Mutating a minibinder against RimM

The target is ribosome maturation factor RimM from Chitinophagales: MEQDSLIKIGHLNKTFGLKGHIRAFIEPGILSRLKKLEVIFLNKQNNLLPFFTDEADLDPSGHCMLHFEEVKDKTTADGLVRKEIFIDEKYLKKLKPYQRLADFIGFKLSDEKYGELGILENIIELPQHELGQFIYNKKEILFPWIKEIVLRIDKRKKEIRVLLPEGLMDVYL

The starting minibinder is: MTKKMLFAAAAGIIYRILSDDFSQSELEEIVKKILKKLAKGPEYLSIPEFEEKIDDVYDEAFELKREKRRERGRDRDRDRR

Modelled complex:
């Protein structure tokens, strides 16, 4: 395998459990472009060696859990911690433009349970986390900007439909 | 970094990782349980403290996901009897 075709996408963080699972971080910009994650390469003594993925739980934030066919226990997994992850660039989709989240500031928020919520006051960008902010009943509310919660955006009417978890609202109210 | 930010980030993690495996009512219970634990912590966190708490939430979410999938495997085996 020619190293020129391989690009770094992240690293292995720590072992998880006793059967060889490993927590990983994959750059979110790369992660969103992955077609498949069947094989990755790890650097060992300046050689990139293939590892075949049989289990992958990939979160858009980049926080992932992986398991490799070759890695059956924690001791073996411990030897891989902190190694950088590479893939063949052929497994990446082409980039597409993104809408800026700041463009949604000022839009009206609504929720089926809580009704009219007010306007989106701000977007808070944390490392790997994007939060919307609004004021409801004089309280500052923060919510994650994810597809499971931001259900619809009507750009013409400048309206956003959300599904706010009750447990989240409870800690702010 | 504030505890309010931690609450929102944690809820996002739970929903992103678990939404394909748990019902809406189960997700609500998981969010309530995890946020109750986080509420016991300090109002303000340093960046390393915040990242540590976030990593703990990911660990718990992945564990819940693995446990749920194991239960499905066992239930399918029982249904074959």
């Amino acid at each position: 395998m020619e190293q020129d075709s391989l690009i770094k996408i992240g690293h292995l963080n720590k072992t998880f459990g006793l059967k060889g699972h490993i927590r990983a971080f994959i750059e979110p910009g790369i992660l969103s472009r992955l077609k498949k994650l069947e094989v990755i390469f790890l650097n060992k003594q300046n050689n990139l060696l293939p590892f075949f993925t049989d289990e992958a739980d990939l979160d858009p934030s980049g926080h992932c859990m992986l398991h490799f066919e070759e890695v059956k226990d924690k001791t073996t997994a411990d030897g891989l911690v902190r190694k950088e992850i590479f893939i063949d660039e052929k497994y990446l989709k082409k980039l597409k433009p993104y809408q800026r989240l700041a463009d949604f500031i000022g839009f009206k928020l609504s929720d089926e349970k809580y009704g009219e919520l007010g306007i989106l006051e701000n977007i808070i960008e944390l490392p790997q986390h994007e939060l919307g902010q609004f004021i409801y009943n004089k309280k500052e509310i923060l919510f994650p900007w994810i597809k499971e919660i931001v259900l619809r955006i009507d750009k013409r009417k400048k309206e956003i439909r959300v599904l706010l978890p009750e447990g989240l609202m409870d800690v702010y109210l | 970094m504030t505890k309010k930010m931690l609450f929102a980030a944690a809820a996002g993690i739970i929903y992103r990782i678990l939404s394909d495996d748990f019902s809406q009512s189960e997700l609500e219970e998981i969010v309530k349980k995890i946020l109750k634990k986080l509420a016991k912590g300090p109002e303000y966190l340093s960046i390393p403290e915040f990242e540590e708490k976030i990593d703990d939430v990911y660990d718990e979410a992945f564990e819940l996901k693995r446990e749920k999938r194991r239960e499905r495997g066992r239930d399918r085996d029982r249904d074959r009897r």

All structures and changes in binding described here are computed, not measured.

Does S19F+V31A make the binder bind the target better? No, it is predicted to bind worse. On the binder's first helix, F19 leans on target E148, which serine only grazed. On the second helix, A31 loses valine's contact with target G167, perhaps because alanine is too short. The starting design remains the reference, the best design so far.

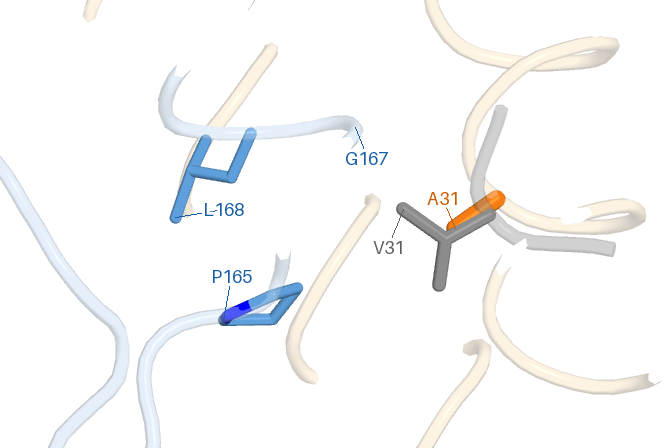
V31A near target P165, G167 and L168, with the old side chain gray, the new one orange and target residues blue. Here and below, any dashes link polar atoms that lie close in one sampled model; only those that persist from model to model count as bonds in the text.

Is complex formation favoured or disfavoured by R16H+S25K? Favoured, in the prediction, and this variant becomes the reference. In the first helix, H16 keeps arginine's contacts with target D59, P60 and I146 but trades a salt bridge to D59 for a hydrogen bond to target E148. K25, in the second helix, makes no stable contact, so position 16 is the likelier cause, though it is not tested alone.

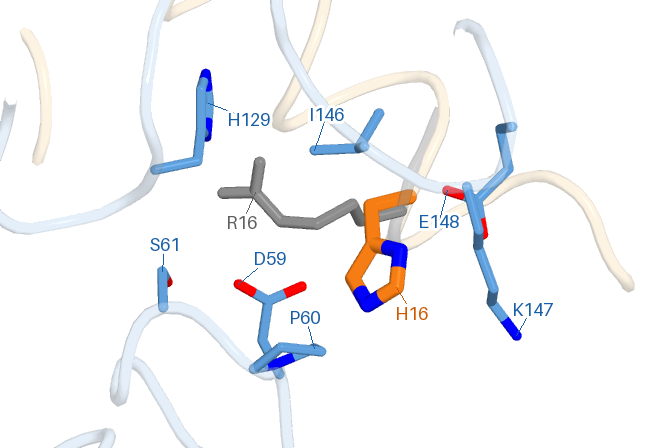
R16H among target D59, P60, I146 and E148.

Does H16E+K68R weaken or strengthen the binder's grip? It strengthens the predicted grip, and both mutations carry forward. Of histidine's partners, E16 retains only target I146, while position 68 in the third helix has no steady partner before or after. The contacts do not explain the gain.

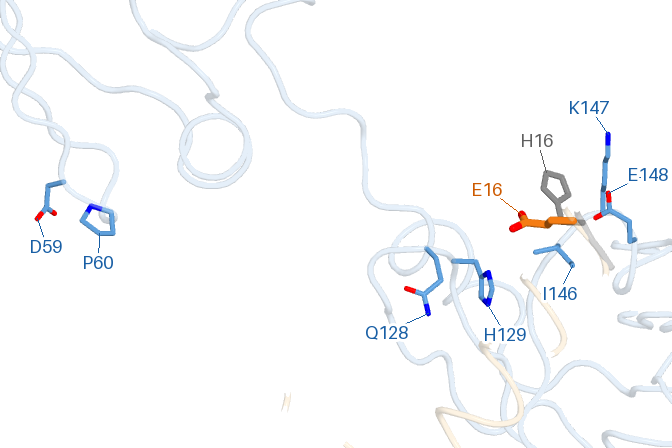
H16E beside target D59, H129, I146 and E148.

What happens to binding with F7Y+A9S? It is predicted to be roughly unchanged, so the reference stands. In the first helix, Y7 lies against target V171 and Y172 as phenylalanine did, suggesting that either aromatic ring suits this patch. Nearby, S9 adds a hydrogen bond to target Q128, which alanine only brushed, without evident benefit.

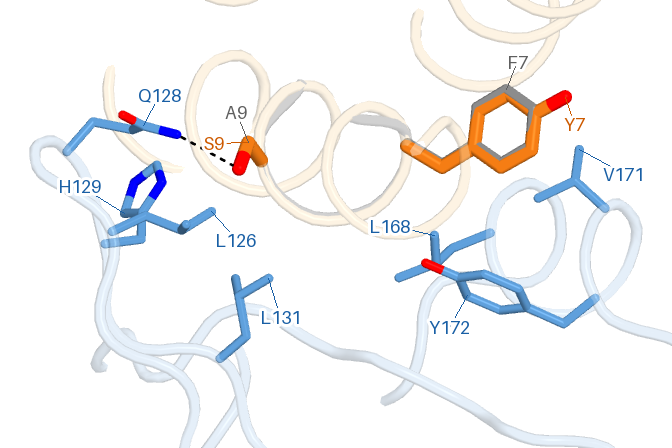
F7Y+A9S near target Q128, V171 and Y172, with the old binder laid onto the new pose.

Would you keep K4M+Y58Q or drop it? Predicted binding doesn't shift either way, and the reference stays. In the first helix, M4 gives up lysine's salt bridge to target E140 but still touches E140 and Y172. In the third, Q58 loses a faint contact with target Q128. Binder K32 also loses its salt bridge to target E166, so neither charge pair appears essential.

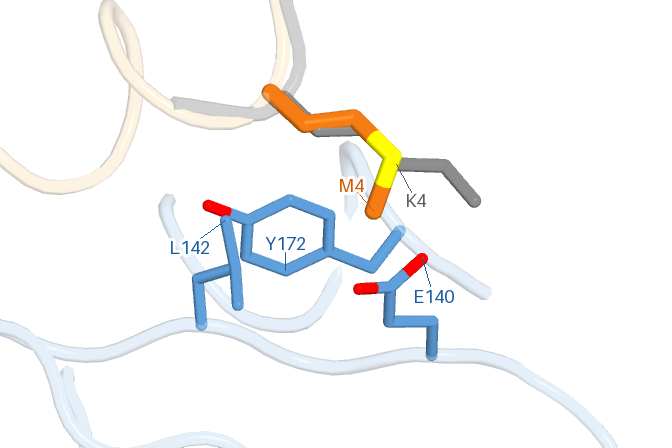
K4M beside target E140, L142 and Y172.

Does I13P+F50I improve binding? No, the variant is predicted to bind worse and is set aside. Binder I13 lightly touched target H129, and F50, in the third helix, skimmed target L126 and Q128; neither replacement holds a contact. Proline lacks the backbone hydrogen-bond donor that a helix uses and may distort the first helix, which would fit binder A11 parting from target L168.

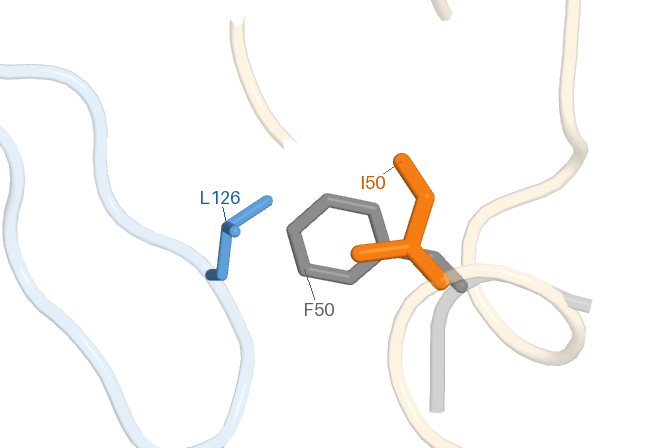
F50I near target L126, with the old binder laid onto the new pose.

Does A11R+Q24L favour or disfavour the complex? The complex is predicted to be disfavoured, so the reference holds. In the first helix, R11 keeps alanine's contact with target L168 and reaches P144, but binder K4 loses its salt bridge, F7 leaves target Y172 and V31 leaves target G167. A long, charged side chain may wedge these surfaces apart. In the second helix, L24 loses glutamine's glancing contact with target L163.

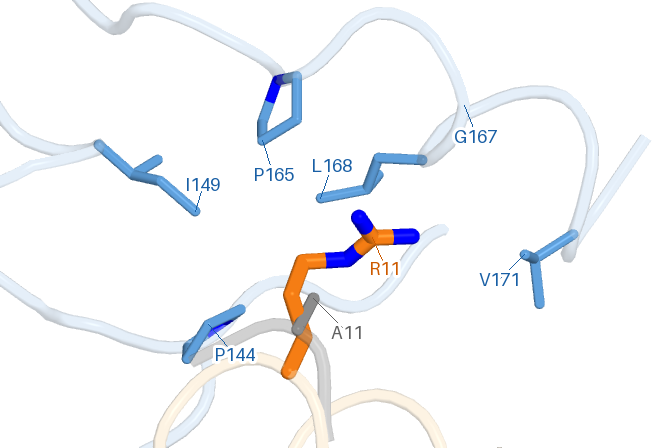
A11R among target P144, P165, G167 and L168.

Is the grip weakened or strengthened by K4Q+K32L? It is greatly weakened in the prediction, and the variant is dropped. Q4 still meets target Y172, and second-helix L32 still meets target G167, but the salt bridges to target E140 and E166 vanish. K4M+Y58Q tolerates losing both, so that alone is a poor explanation. Here, contact between position 4 and target E140 disappears entirely, as does binder A8's backbone hydrogen bond to target Y172, which may matter more.

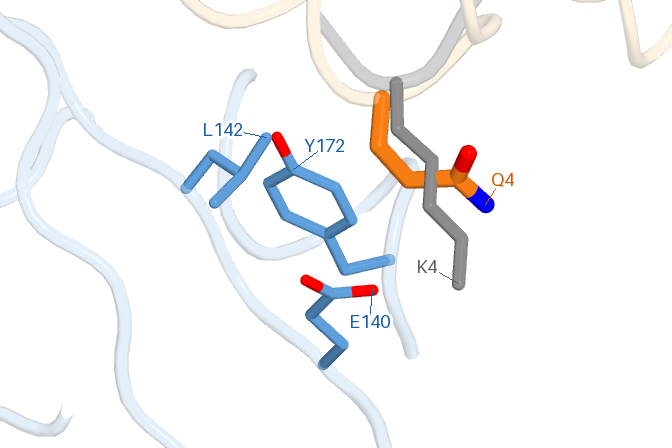
K4Q beside target E140, L142 and Y172.

What happens if we go with A11Y+E16Q? Predicted binding gets far weaker, and neither mutation is kept. Y11 adds contacts with target P144 and P165 and hydrogen bonds to the backbone of G167 and L168, while Q16 touches target I146 as glutamate did. Yet binder F7 again leaves target Y172, and V31 leaves target G167. Bulk at position 11 seems to gain contacts at its neighbours' expense.

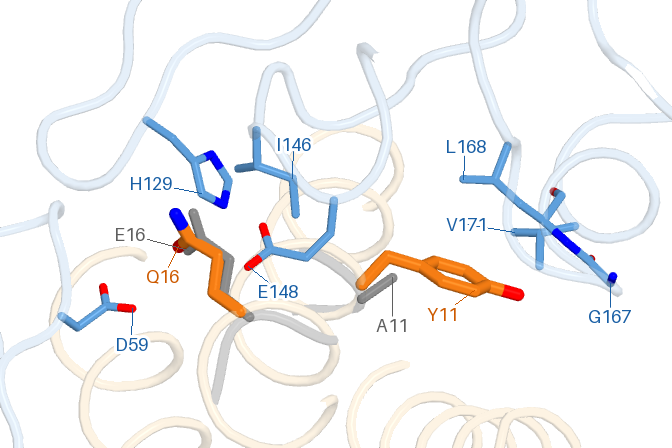
A11Y+E16Q near target I146, G167 and L168, with the old binder laid onto the new pose.

Would you keep or drop F7G+S19Q? Drop it; predicted binding suffers badly. Glycine removes the ring that covered target V171 and Y172, and binder A8 loses its hydrogen bond to Y172. Q19 makes fuller contact with target E148 than serine did. Lost hydrophobic burial and a more flexible first helix are plausible causes.

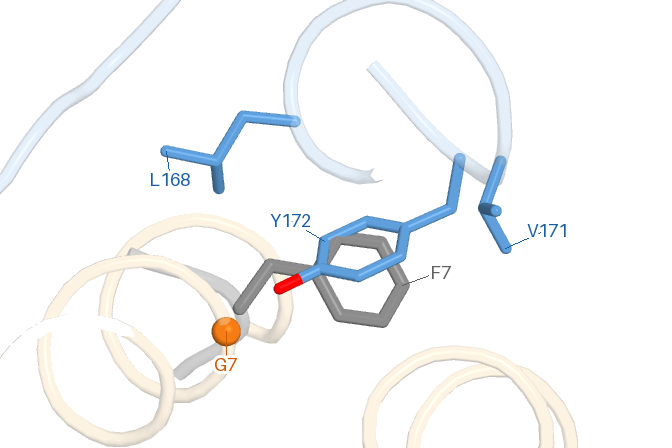
F7G facing target L168, V171 and Y172.

Does K4V+A11E+I54M make the binder bind better? No, it is predicted to bind far worse and is discarded. In the reference, K4 engages target E140 and Y172, A11 meets target L168, and third-helix I54 grazes target Q128. The variant cannot be placed reliably, so its contacts are unknown, though a carboxylate beside target L168 would probably be costly.

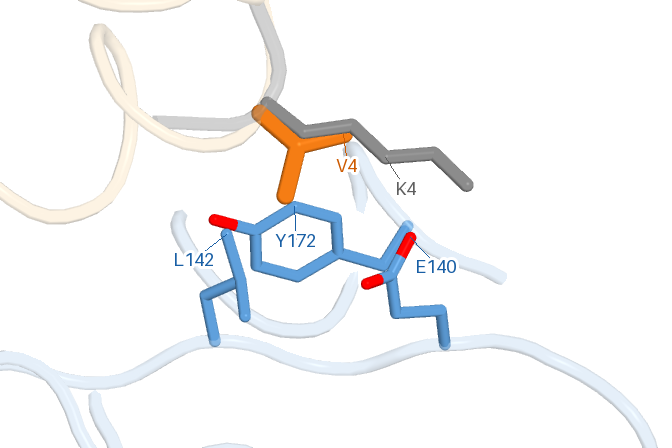
K4V near target E140, L142 and Y172, with the variant laid onto the earlier design's pose.

Is complex formation favoured or disfavoured by V31L+S46N+A61V? It is predicted to be favoured, making this the new reference. Where valine touched only target G167, L31 spans P165, G167 and L168. Binder E28 gains a hydrogen bond to the backbone of target G167, and A11 gains contact with target P144. Position 46, in a loop, and position 61, in the third helix, have no stable target contact before or after, so leucine's fit is the likeliest, though unproven, cause.

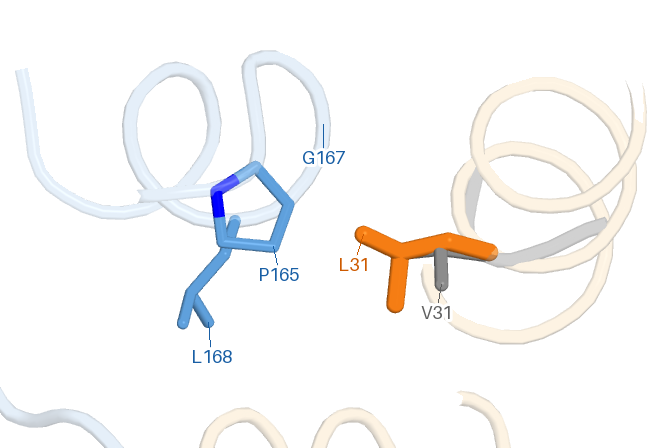
V31L against target P165, G167 and L168, with the old binder laid onto the new pose.

Does L31M+F62W loosen or tighten the grip? It loosens the modelled grip, so the reference stays. M31 retains target P165 and G167 but misses L168. In the third helix, W62 keeps phenylalanine's contacts with target D57, C64 and M65 but loses F16 and R23. Either replacement could be a poorer match in shape.

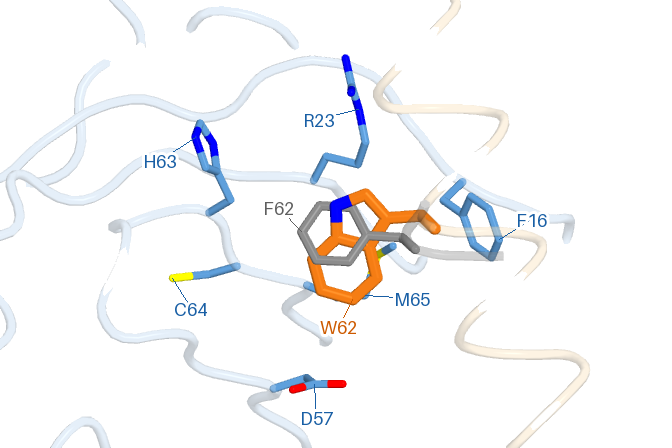
F62W among target F16, R23, D57, C64 and M65.

What does F62Y+E63M do to binding? Very little, by prediction, and the variant is not adopted. Y62 holds none of phenylalanine's contacts steadily, and neighbouring M63 loses a slight touch on target F16. This patch may contribute less than its contacts suggest, which points tentatively to L31M as the trouble in the previous variant.

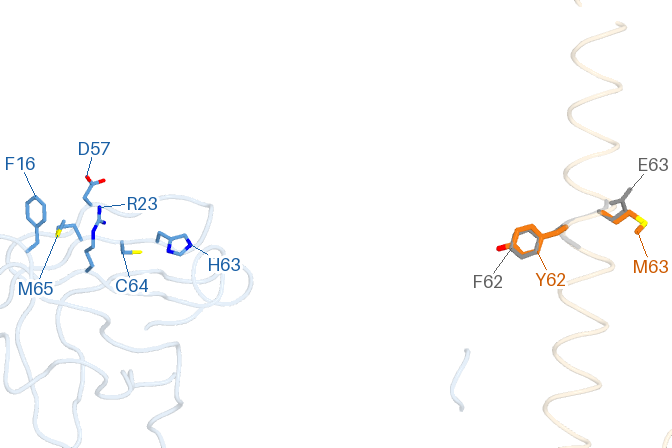
F62Y+E63M near target F16, R23, D57 and M65.

Should K4R+M5L+E16V be kept or dropped? Dropped; predicted binding suffers. All three lie in the first helix. R4 preserves the salt bridge to target E140, and L5 keeps target L142 while exchanging L131 for I124. V16 still touches target D59, P60 and I146 but cannot make the hydrogen bond to target H129 that E16 forms in the current reference. That bond may outweigh glutamate's repulsion from target D59 and E148, although the other mutations could be responsible.

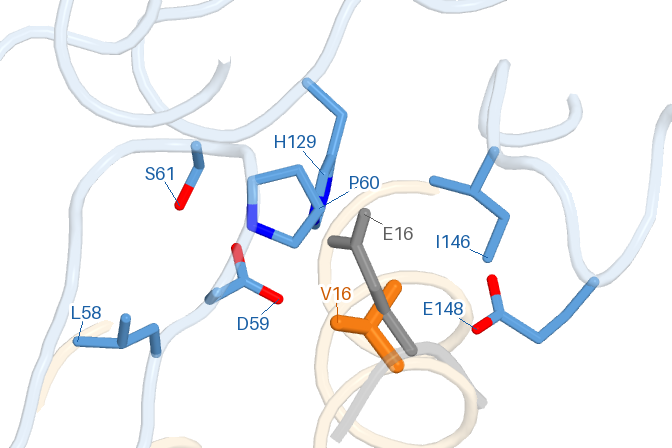
E16V among target D59, P60, H129, I146 and E148.

Does A8R+A11K+G12Y give better binding? No, predicted binding is far worse, and the reference stands. These small first-helix residues face the target: A8 sits against its L131, L142 and F143, A11 meets its P144 and L168, and G12 skims its H129, P144 and I146. No trustworthy arrangement emerges for the variant, plausibly because three large side chains cannot fit there.

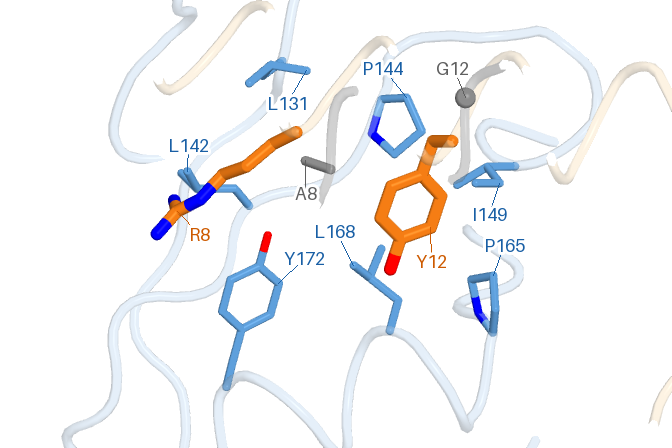
A8R and G12Y near target L131, L142, P144 and Y172, with the variant laid onto the earlier design's pose.

The best design overall carries R16E+S25K+V31L+S46N+A61V+K68R and is predicted to bind far better than the start, with a confidently modelled interface: MTKKMLFAAAAGIIYEILSDDFSQKELEEILKKILKKLAKGPEYLNIPEFEEKIDDVYDEVFELKRERRRERGRDRDRDRR

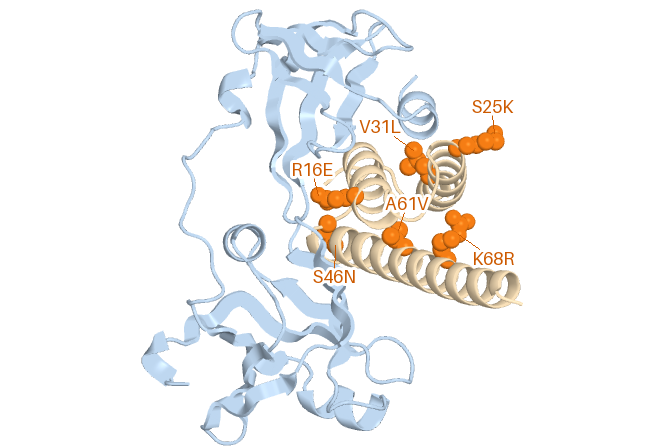
The final complex, with the target pale blue, the binder pale orange and side chains that differ from the start as orange spheres.

The predictions favour a binder whose first two helices fit closely against the target's hydrophobic surface around L142, P144 and P165 to Y172. They favour an aromatic ring at binder position 7, small residues at 8, 11 and 12, and leucine at 31. Position 4 accepts lysine or methionine reaching target E140 and Y172. Glutamate at 16 appears in the best designs despite nearby target acids. The third helix meets target K14, R23 and D57 through binder D55, D59, F62 and K65, though F62's contacts seem dispensable.

Because mutations come in groups, these preferences are inferences. The predictions argue most consistently against bulk or charge at binder position 11, and also against stripping the ring from 7, shrinking 31 or putting proline in the first helix.